Scientist: The surface this nanobody covers on an HNH endonuclease from Turneriella parva takes in a short helix, a strand and the neighbouring loops.
The target sequence is: MFYSLMGSGDSYKFTAKDFYTLLDKQQYRCRLSGRELTPENTDGEHILPLELGGQHQPENICLVVRDVARLKRHLTEQAVVELCYDILKNRGLEFDFNVSKVS
The starting nanobody is: QVQLQESGGGLVQAGGSLRLSCAASGRTDSIEEMGWFRQAPGKEREFVAAIDVDDGITNYADSVKGRFTISRDNAKNTVYLQMNSLKPEDTAVYYCAAFIESGGRFFRPYWGQGTQVTVSS

Here is the predicted structure of the unmutated complex.
């Protein structure tokens, strides 16, 4: 039986081996926050959400900490970063953060 | 909610064997794959073996191929890891894992508490 010869979009299943391979590729760090991935805090996520036309394919899957997954939901990575910057720009000083854009 | 309970760990001489068990309970209907990972002191948790609950296809890390065998009972809520020809390098905490579809749009792994396997030379 040769399951890997089927079209990846129709038959792709994210496995435990895929999970481990991705963990290693990400060096056990959350794709967005850089926080350490632990057994208790790791979620798999689509980089481009399915609701926005993303596909369930290996290239569109990453690992993040659960809190990041909840924050990202249906947003693109760009949108999440911009939202986090806006929050820090508006309220960051109250929490001892001072941020600025490169440009 | 899925709960995983490992058992069968212990101390064994090199060349010996152990059989680990993992019983799943709770909302087990969504489990798509079950498996074992291990973590030695000072090292990252690494994949050991997994079995697909639907078609029974197995996968193994290269370091354990030919020595370890994963299987699932007829009830399909318990997986076993038969570990033969054990080496000191197999010493680790062994974790059962279940991969299920979650409301997070993608799969979330569920883990047991771990069982210690110590292989003495």
């Amino acid at each position: 039986m040769f399951y890997s010869l089927m079209g990846s979009g129709d038959s792709y299943k994210f496995t435990a081996k895929d999970f481990y391979t991705l963990l290693d590729k990400q060096q056990y760090r959350c794709r967005l926050s850089g926080r350490e991935l632990t057994p208790e805090n790791t979620d798999g996520e689509h980089i481009l959400p399915l609701e926005l036309g993303g596909q369930h394919q290996p290239e569109n899957i990453c690992l993040v900490v659960r809190d990041v997954a909840r924050l990202k939901r249906h947003l693109t990575e760009q949108a999440v970063v911009e939202l986090c910057y806006d929050i820090l720009k508006n309220r960051g000083l109250e929490f001892d953060f001072n941020v600025s854009k490169v440009s | 909610q899925v709960q995983l309970q490992e058992s069968g760990g212990g101390l064994v001489q090199a060349g010996g064997s152990l059989r680990l068990s993992c019983a799943a309970s709770g909302r087990t209907d969504s489990i798509e794959e079950m498996g074992w990972f291990r973590q030695a002191p000072g090292k990252e948790r690494e994949f050991v073996a997994a079995i697909d609950v639907d078609d029974g296809i197995t996968n193994y890390a290269d370091s354990v191929k030919g020595r370890f065998t994963i299987s699932r009972d007829n009830a399909k809520n318990t997986v076993y890891l038969q570990m033969n020809s054990l080496k000191p390098e197999d010493t680790a905490v062994y974790y059962c894992a279940a991969f299920i579809e979650s409301g997070g749009r993608f799969f979330r792994p569920y883990w047991g508490q771990g069982t210690q396997v110590t292989v003495s030379s």
What holds them together?

Colleague: Every structure and binding outcome here is predicted, not measured. Numbering runs sequentially along each chain, without an antibody scheme. The binder's framework and CDR3 cover target A16, F19 and Y20, CDR3 also runs along target D43 and G44, and acidic residues in CDR1 and CDR2 meet target K13.

Scientist: Take F107Y. In CDR3, F107 rests against target F14 and forms a backbone hydrogen bond with target G44. Does predicted binding go down?

Colleague: No, it goes up, and this becomes the baseline. Tyrosine keeps those contacts, adds target F2, T15 and F19, and hydrogen-bonds to the target's A16 backbone. Its hydroxyl probably helps seat the ring.

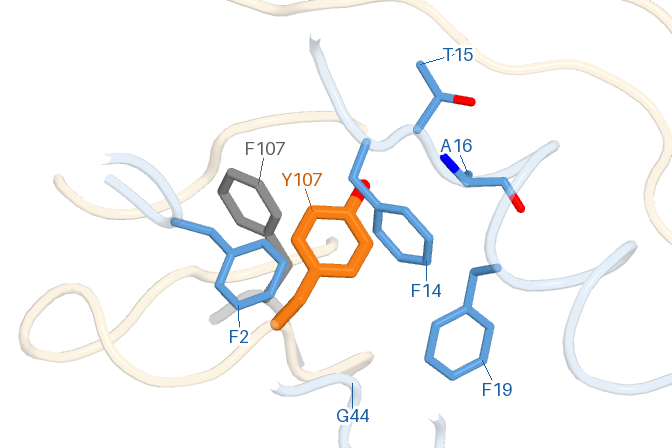
F107Y, with the old side chain gray, the new one orange, and target residues including F14, A16, F19 and G44 blue. In every panel, a dashed line is a polar contact in that particular model; the text follows the consensus of the predictions, so the two can differ.

Scientist: Next is E32F+Y107I+R108Q. E32 in CDR1 touches target M1, Y107 sits as described, and R108 pairs with target D43 near target R66. Which way does predicted binding move?

Colleague: Downward, so the baseline stays. F32 and Q108 only graze the target, and I107 loses target F19 and the A16 hydrogen bond. Losing the ring or the salt bridge could each contribute.

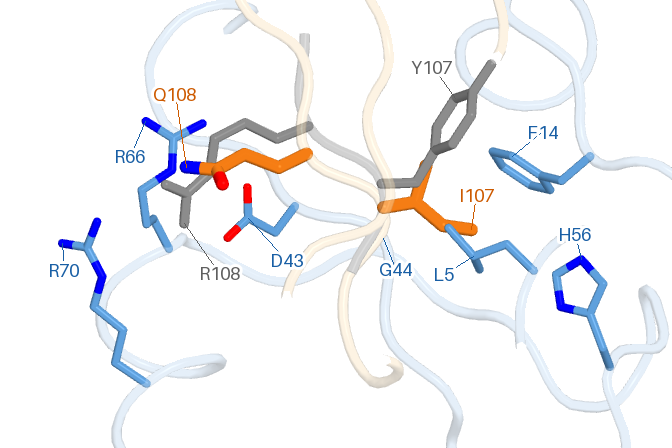
Y107I and R108Q near target F14, D43, G44 and R66.

Scientist: In D55Y+G104R+P109Y, CDR2's D55 pairs with target K13, G104 brushes target F2, H46 and L50, and P109 lies against target F19 with a backbone hydrogen bond to target R66. Is the prediction stronger, weaker or unchanged?

Colleague: Much weaker, with no reliable placement of the binder. Crowding or an altered CDR3 shape is plausible, but no single change can be blamed.

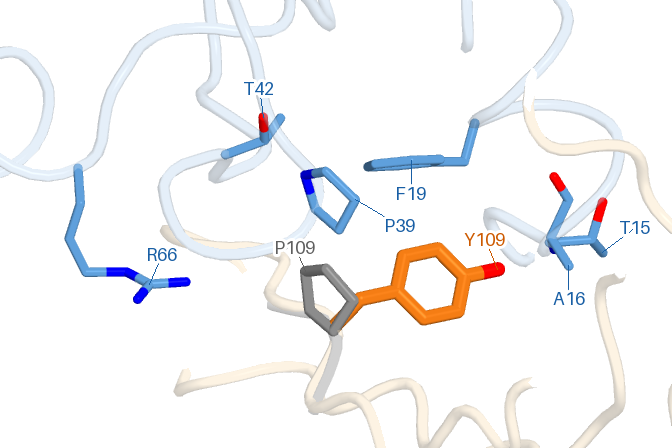
P109Y near target F19, P39, T42 and R66.

Scientist: Consider I57S+F106T. I57 in CDR2 has no lasting target contact, and F106 in CDR3 skims target F2, D43 and G44. Is binding expected to fall?

Colleague: Yes, it falls. T106 settles against target E45 while S57 stays out of contact. The binder's D55 loses its salt bridge to target K13, and Y107 its packing against target G44, suggesting effects beyond the changed positions.

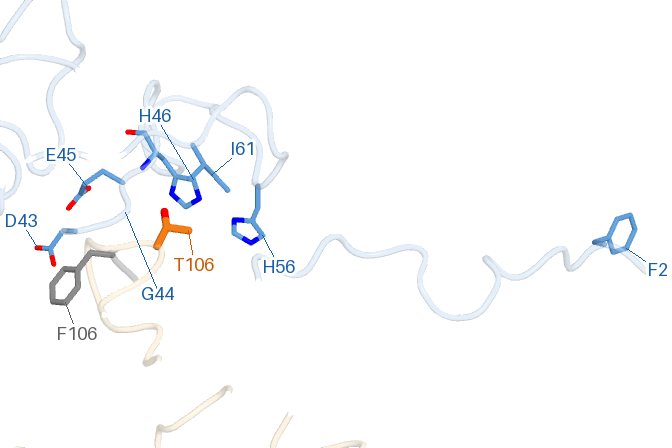
F106T near target D43, G44 and E45.

Scientist: E32I+E101L replaces two glutamates, which touch target M1 and F2 respectively. Where does modelled binding go?

Colleague: Down. Both new side chains lean on target Y3, and binder Y107 loses target T15. Hydrophobic contact with the target's N-terminus apparently offers little here.

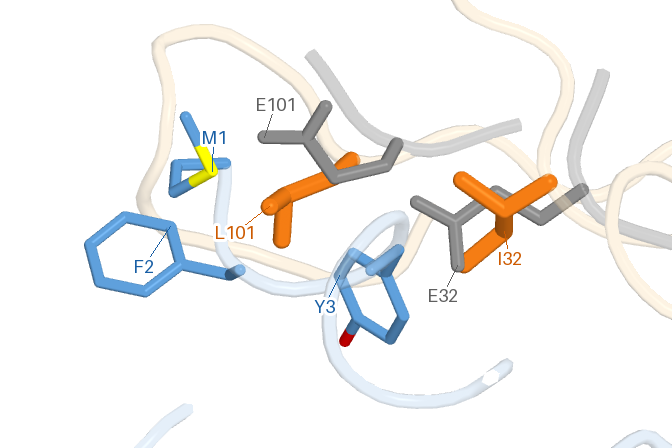
E101L and E32I beside target M1, F2 and Y3.

Scientist: How would you class the prediction for E33Y: stronger, weaker or the same? E33 in CDR1 nestles against target T15 and A16 and hydrogen-bonds to the A16 backbone.

Colleague: Far weaker, and no dependable bound arrangement emerges. The carboxylate probably accepts a backbone hydrogen bond at the start of the target helix, which a bulky tyrosine would struggle to reproduce.

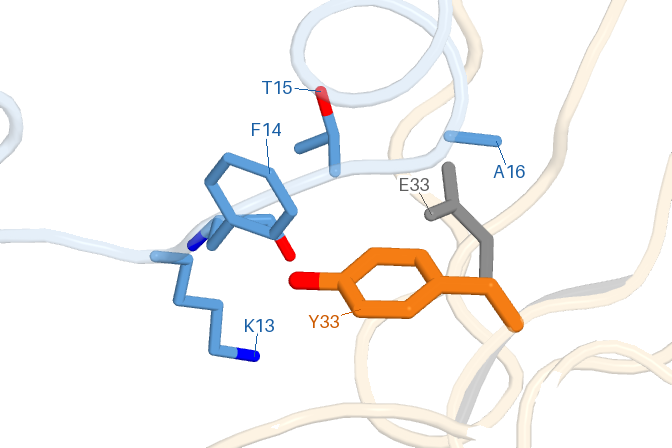
E33Y laid onto the earlier design's pose, beside target K13, F14, T15 and A16.

Scientist: Now P109S alone, replacing the proline against target F19. Does predicted binding drop?

Colleague: Yes, sharply, again without a trustworthy pose. Since a small replacement also suffers, crowding can't be the whole story here. Proline likely braces CDR3 while giving target F19 a compact nonpolar partner.

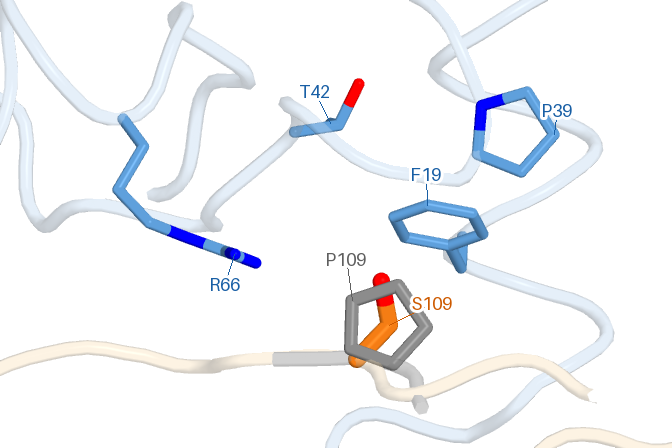
P109S near target F19, P39, T42 and R66.

Scientist: F99 in CDR3 covers target A16 and F19. Which direction does F99S take computed binding?

Colleague: Downward. Serine makes no lasting contact, the binder shifts, and Y107 loses its hydrogen bond to target A16. Phenylalanine seems to be a good fit for this hydrophobic face of the helix.

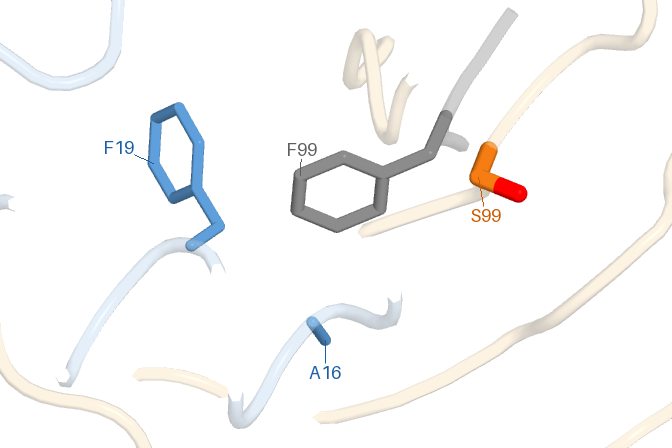
F99S beside target A16 and F19.

Scientist: F106S replaces the ring that skims target F2, D43 and G44. Stronger, weaker or level in the prediction?

Colleague: Weaker, so F107Y remains the only change carried forward. Serine just brushes target G44 and E45, and may be too small to pack usefully on the strand.

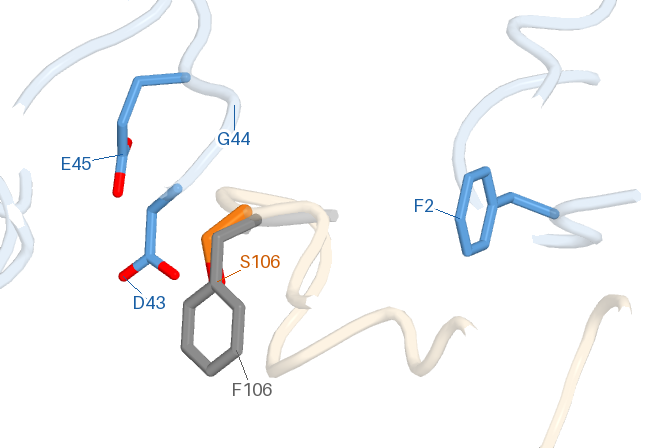
F106S near target F2, D43, G44 and E45.

Scientist: E32I+E101L+F106T combines earlier changes, at residues touching the target's M1, its F2 and, lightly, its strand. Does modelled binding decline?

Colleague: No, it rises, and all three enter the baseline. I32 and L101 have no lasting contact, but T106 lies against target D43 and E45 and hydrogen-bonds to E45. Adding threonine turns the earlier E32I+E101L loss into a gain, plausibly through that bond. Context seems to matter, since alongside I57S it made no such bond.

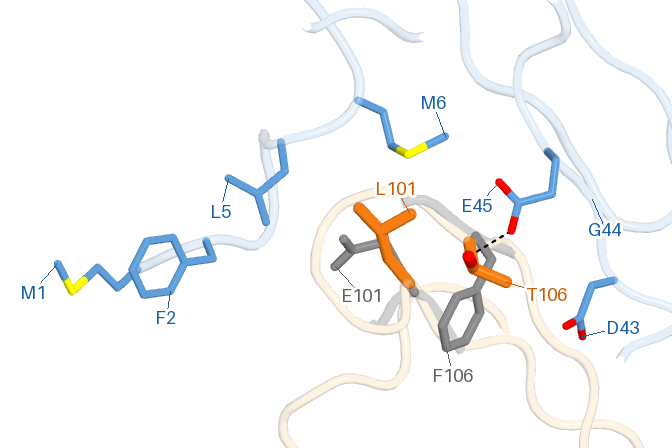
F106T and E101L, with target F2, D43, G44 and E45 among the residues drawn.

Scientist: In D52N+Y107F, CDR2's D52 forms a salt bridge with target K13, while Y107 contacts target F14, F19 and G44 and the A16 backbone. Which way is binding predicted to go?

Colleague: Down. N52 hardly reaches target K13, and F107 trades target F19 and A16 for H46 and H56. This fits the earlier preference for tyrosine, although the lost charge may also matter.

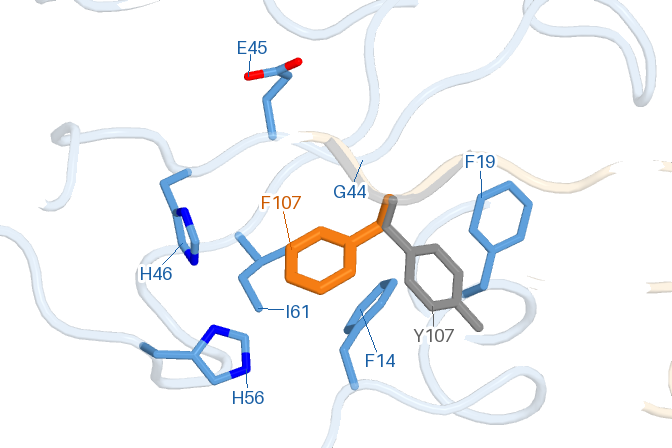
Y107F among target F14, F19, G44, H46 and H56.

Scientist: F99W+Y107I changes both rings that meet target F19. Is expected binding stronger, weaker or unchanged?

Colleague: Much weaker. W99 still covers target A16 and F19, but I107 gives up both, and binder T106 loses packing against target E45. Isoleucine may underfill its space, or tryptophan may push the loop aside; this round can't separate them.

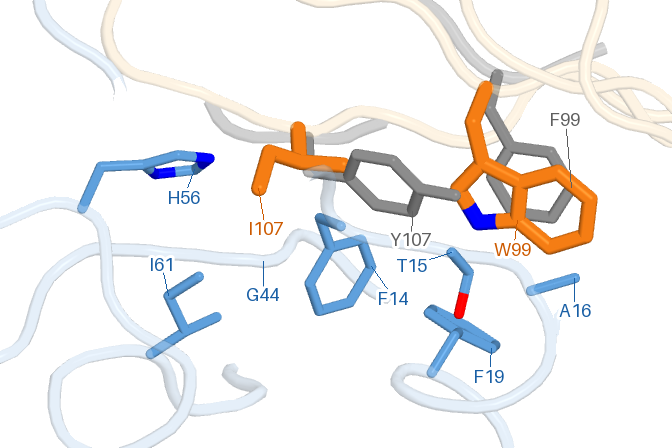
Y107I and F99W around target F14, A16, F19 and G44.

Scientist: Then E33I+R105V+P109W. E33 holds the target's A16 backbone, R105 in CDR3 pairs with target E51 and hydrogen-bonds to target H74, and P109 meets target F19. Does predicted binding fall?

Colleague: Yes, steeply, leaving no credible pose. Positions 33 and 109 each proved sensitive alone, so this says little about valine at 105.

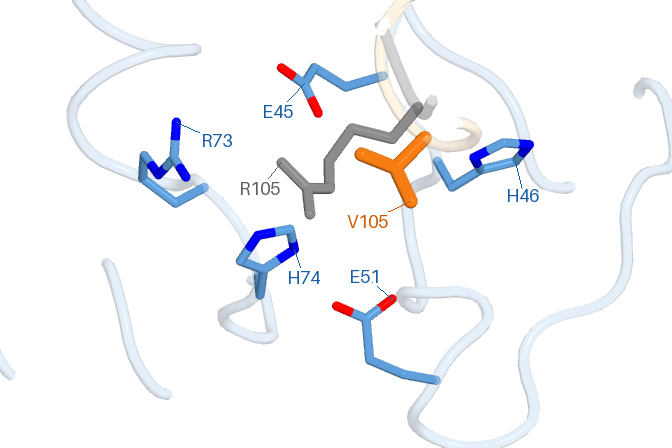
R105V near target E45, E51, R73 and H74.

Scientist: With L101W+R108K, L101 has no lasting contact, and R108 pairs with target D43 close to the positive target residues R66 and R70. Where does computed binding move?

Colleague: Upward, and both join the baseline. W101 reaches target F14, H46 and H56, while K108 keeps the D43 salt bridge and is no longer close to R70. Added aromatic packing and reduced repulsion are both plausible causes. The gain comes despite Y107 losing its hydrogen bond to target A16, so that bond seems dispensable here.

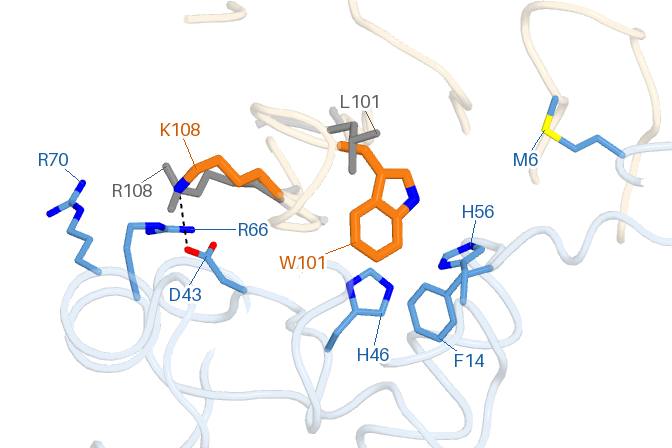
L101W and R108K, with target F14, H46, H56, D43, R66 and R70.

Scientist: T106 lies on target D43 and E45, hydrogen-bonding to the latter. Does the prediction class T106I as stronger, weaker or the same?

Colleague: Far weaker. Isoleucine touches the same residues but can't form that bond, and the binder's D55 and R105 lose their salt bridges to target K13 and E51. With serine's earlier showing, this suggests the acidic strand suits a hydroxyl and a little bulk together.

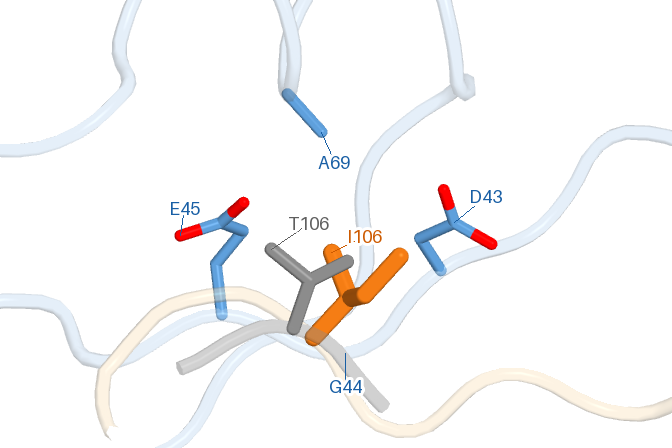
T106I beside target D43, G44 and E45.

Scientist: Consider D55N+N59T+R105K. D55 pairs with target K13, N59 in CDR2 grazes target T15 and K17, and R105 pairs with target E51 while resting against target R73. Does modelled binding go down?

Colleague: Yes, so the baseline stays. N55 loses contact, T59 leans on target K17, and K105 keeps the E51 salt bridge but not the R73 packing. The missing K13 pairing is a plausible cause, though it isn't isolated.

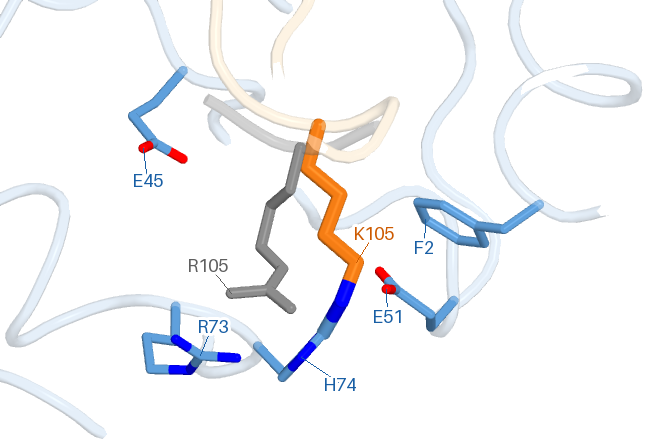
R105K near target E45, E51, R73 and H74.

Scientist: Which design comes out best overall?

Colleague: The one carrying E32I+E101W+F106T+F107Y+R108K relative to the start. It is predicted to bind far better, with a confidently modelled interface.
Its sequence is: QVQLQESGGGLVQAGGSLRLSCAASGRTDSIIEMGWFRQAPGKEREFVAAIDVDDGITNYADSVKGRFTISRDNAKNTVYLQMNSLKPEDTAVYYCAAFIWSGGRTYKPYWGQGTQVTVSS

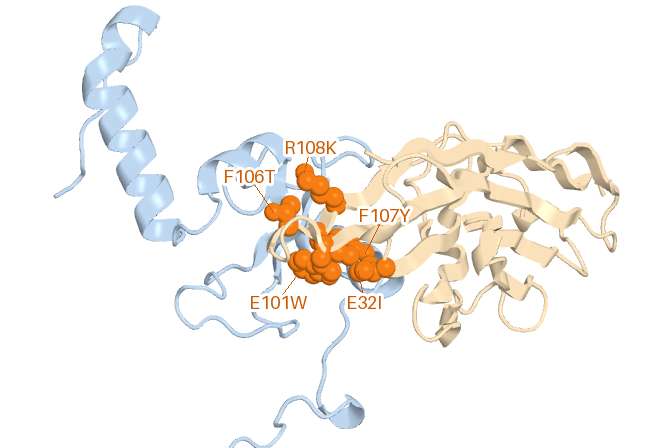
The whole final complex, with the target pale blue, the binder pale orange and the side chains that differ from the start as orange spheres.

Scientist: What does this target want from a binder?

Colleague: The predictions favor hydrophobic cover for the target's A16, F19 and Y20, supplied by binder F99, P109 and framework F37 and F47, with E33 hydrogen-bonding at the start of that helix. They favor tyrosine at binder 107, spanning target F14 and F19 while its backbone pairs with G44, and, in this loop context, threonine at 106 for target E45.

With less certainty, because the changes came in groups, they favor tryptophan at binder 101 against target F14, H46 and H56, acids at 52 and 55 for target K13, arginine at 105 for target E51, and lysine at 108 for target D43. They argue against replacing the binder's E33 or P109, shrinking F99, putting isoleucine at 106 or 107, or relying on hydrophobic contact with the target's N-terminus.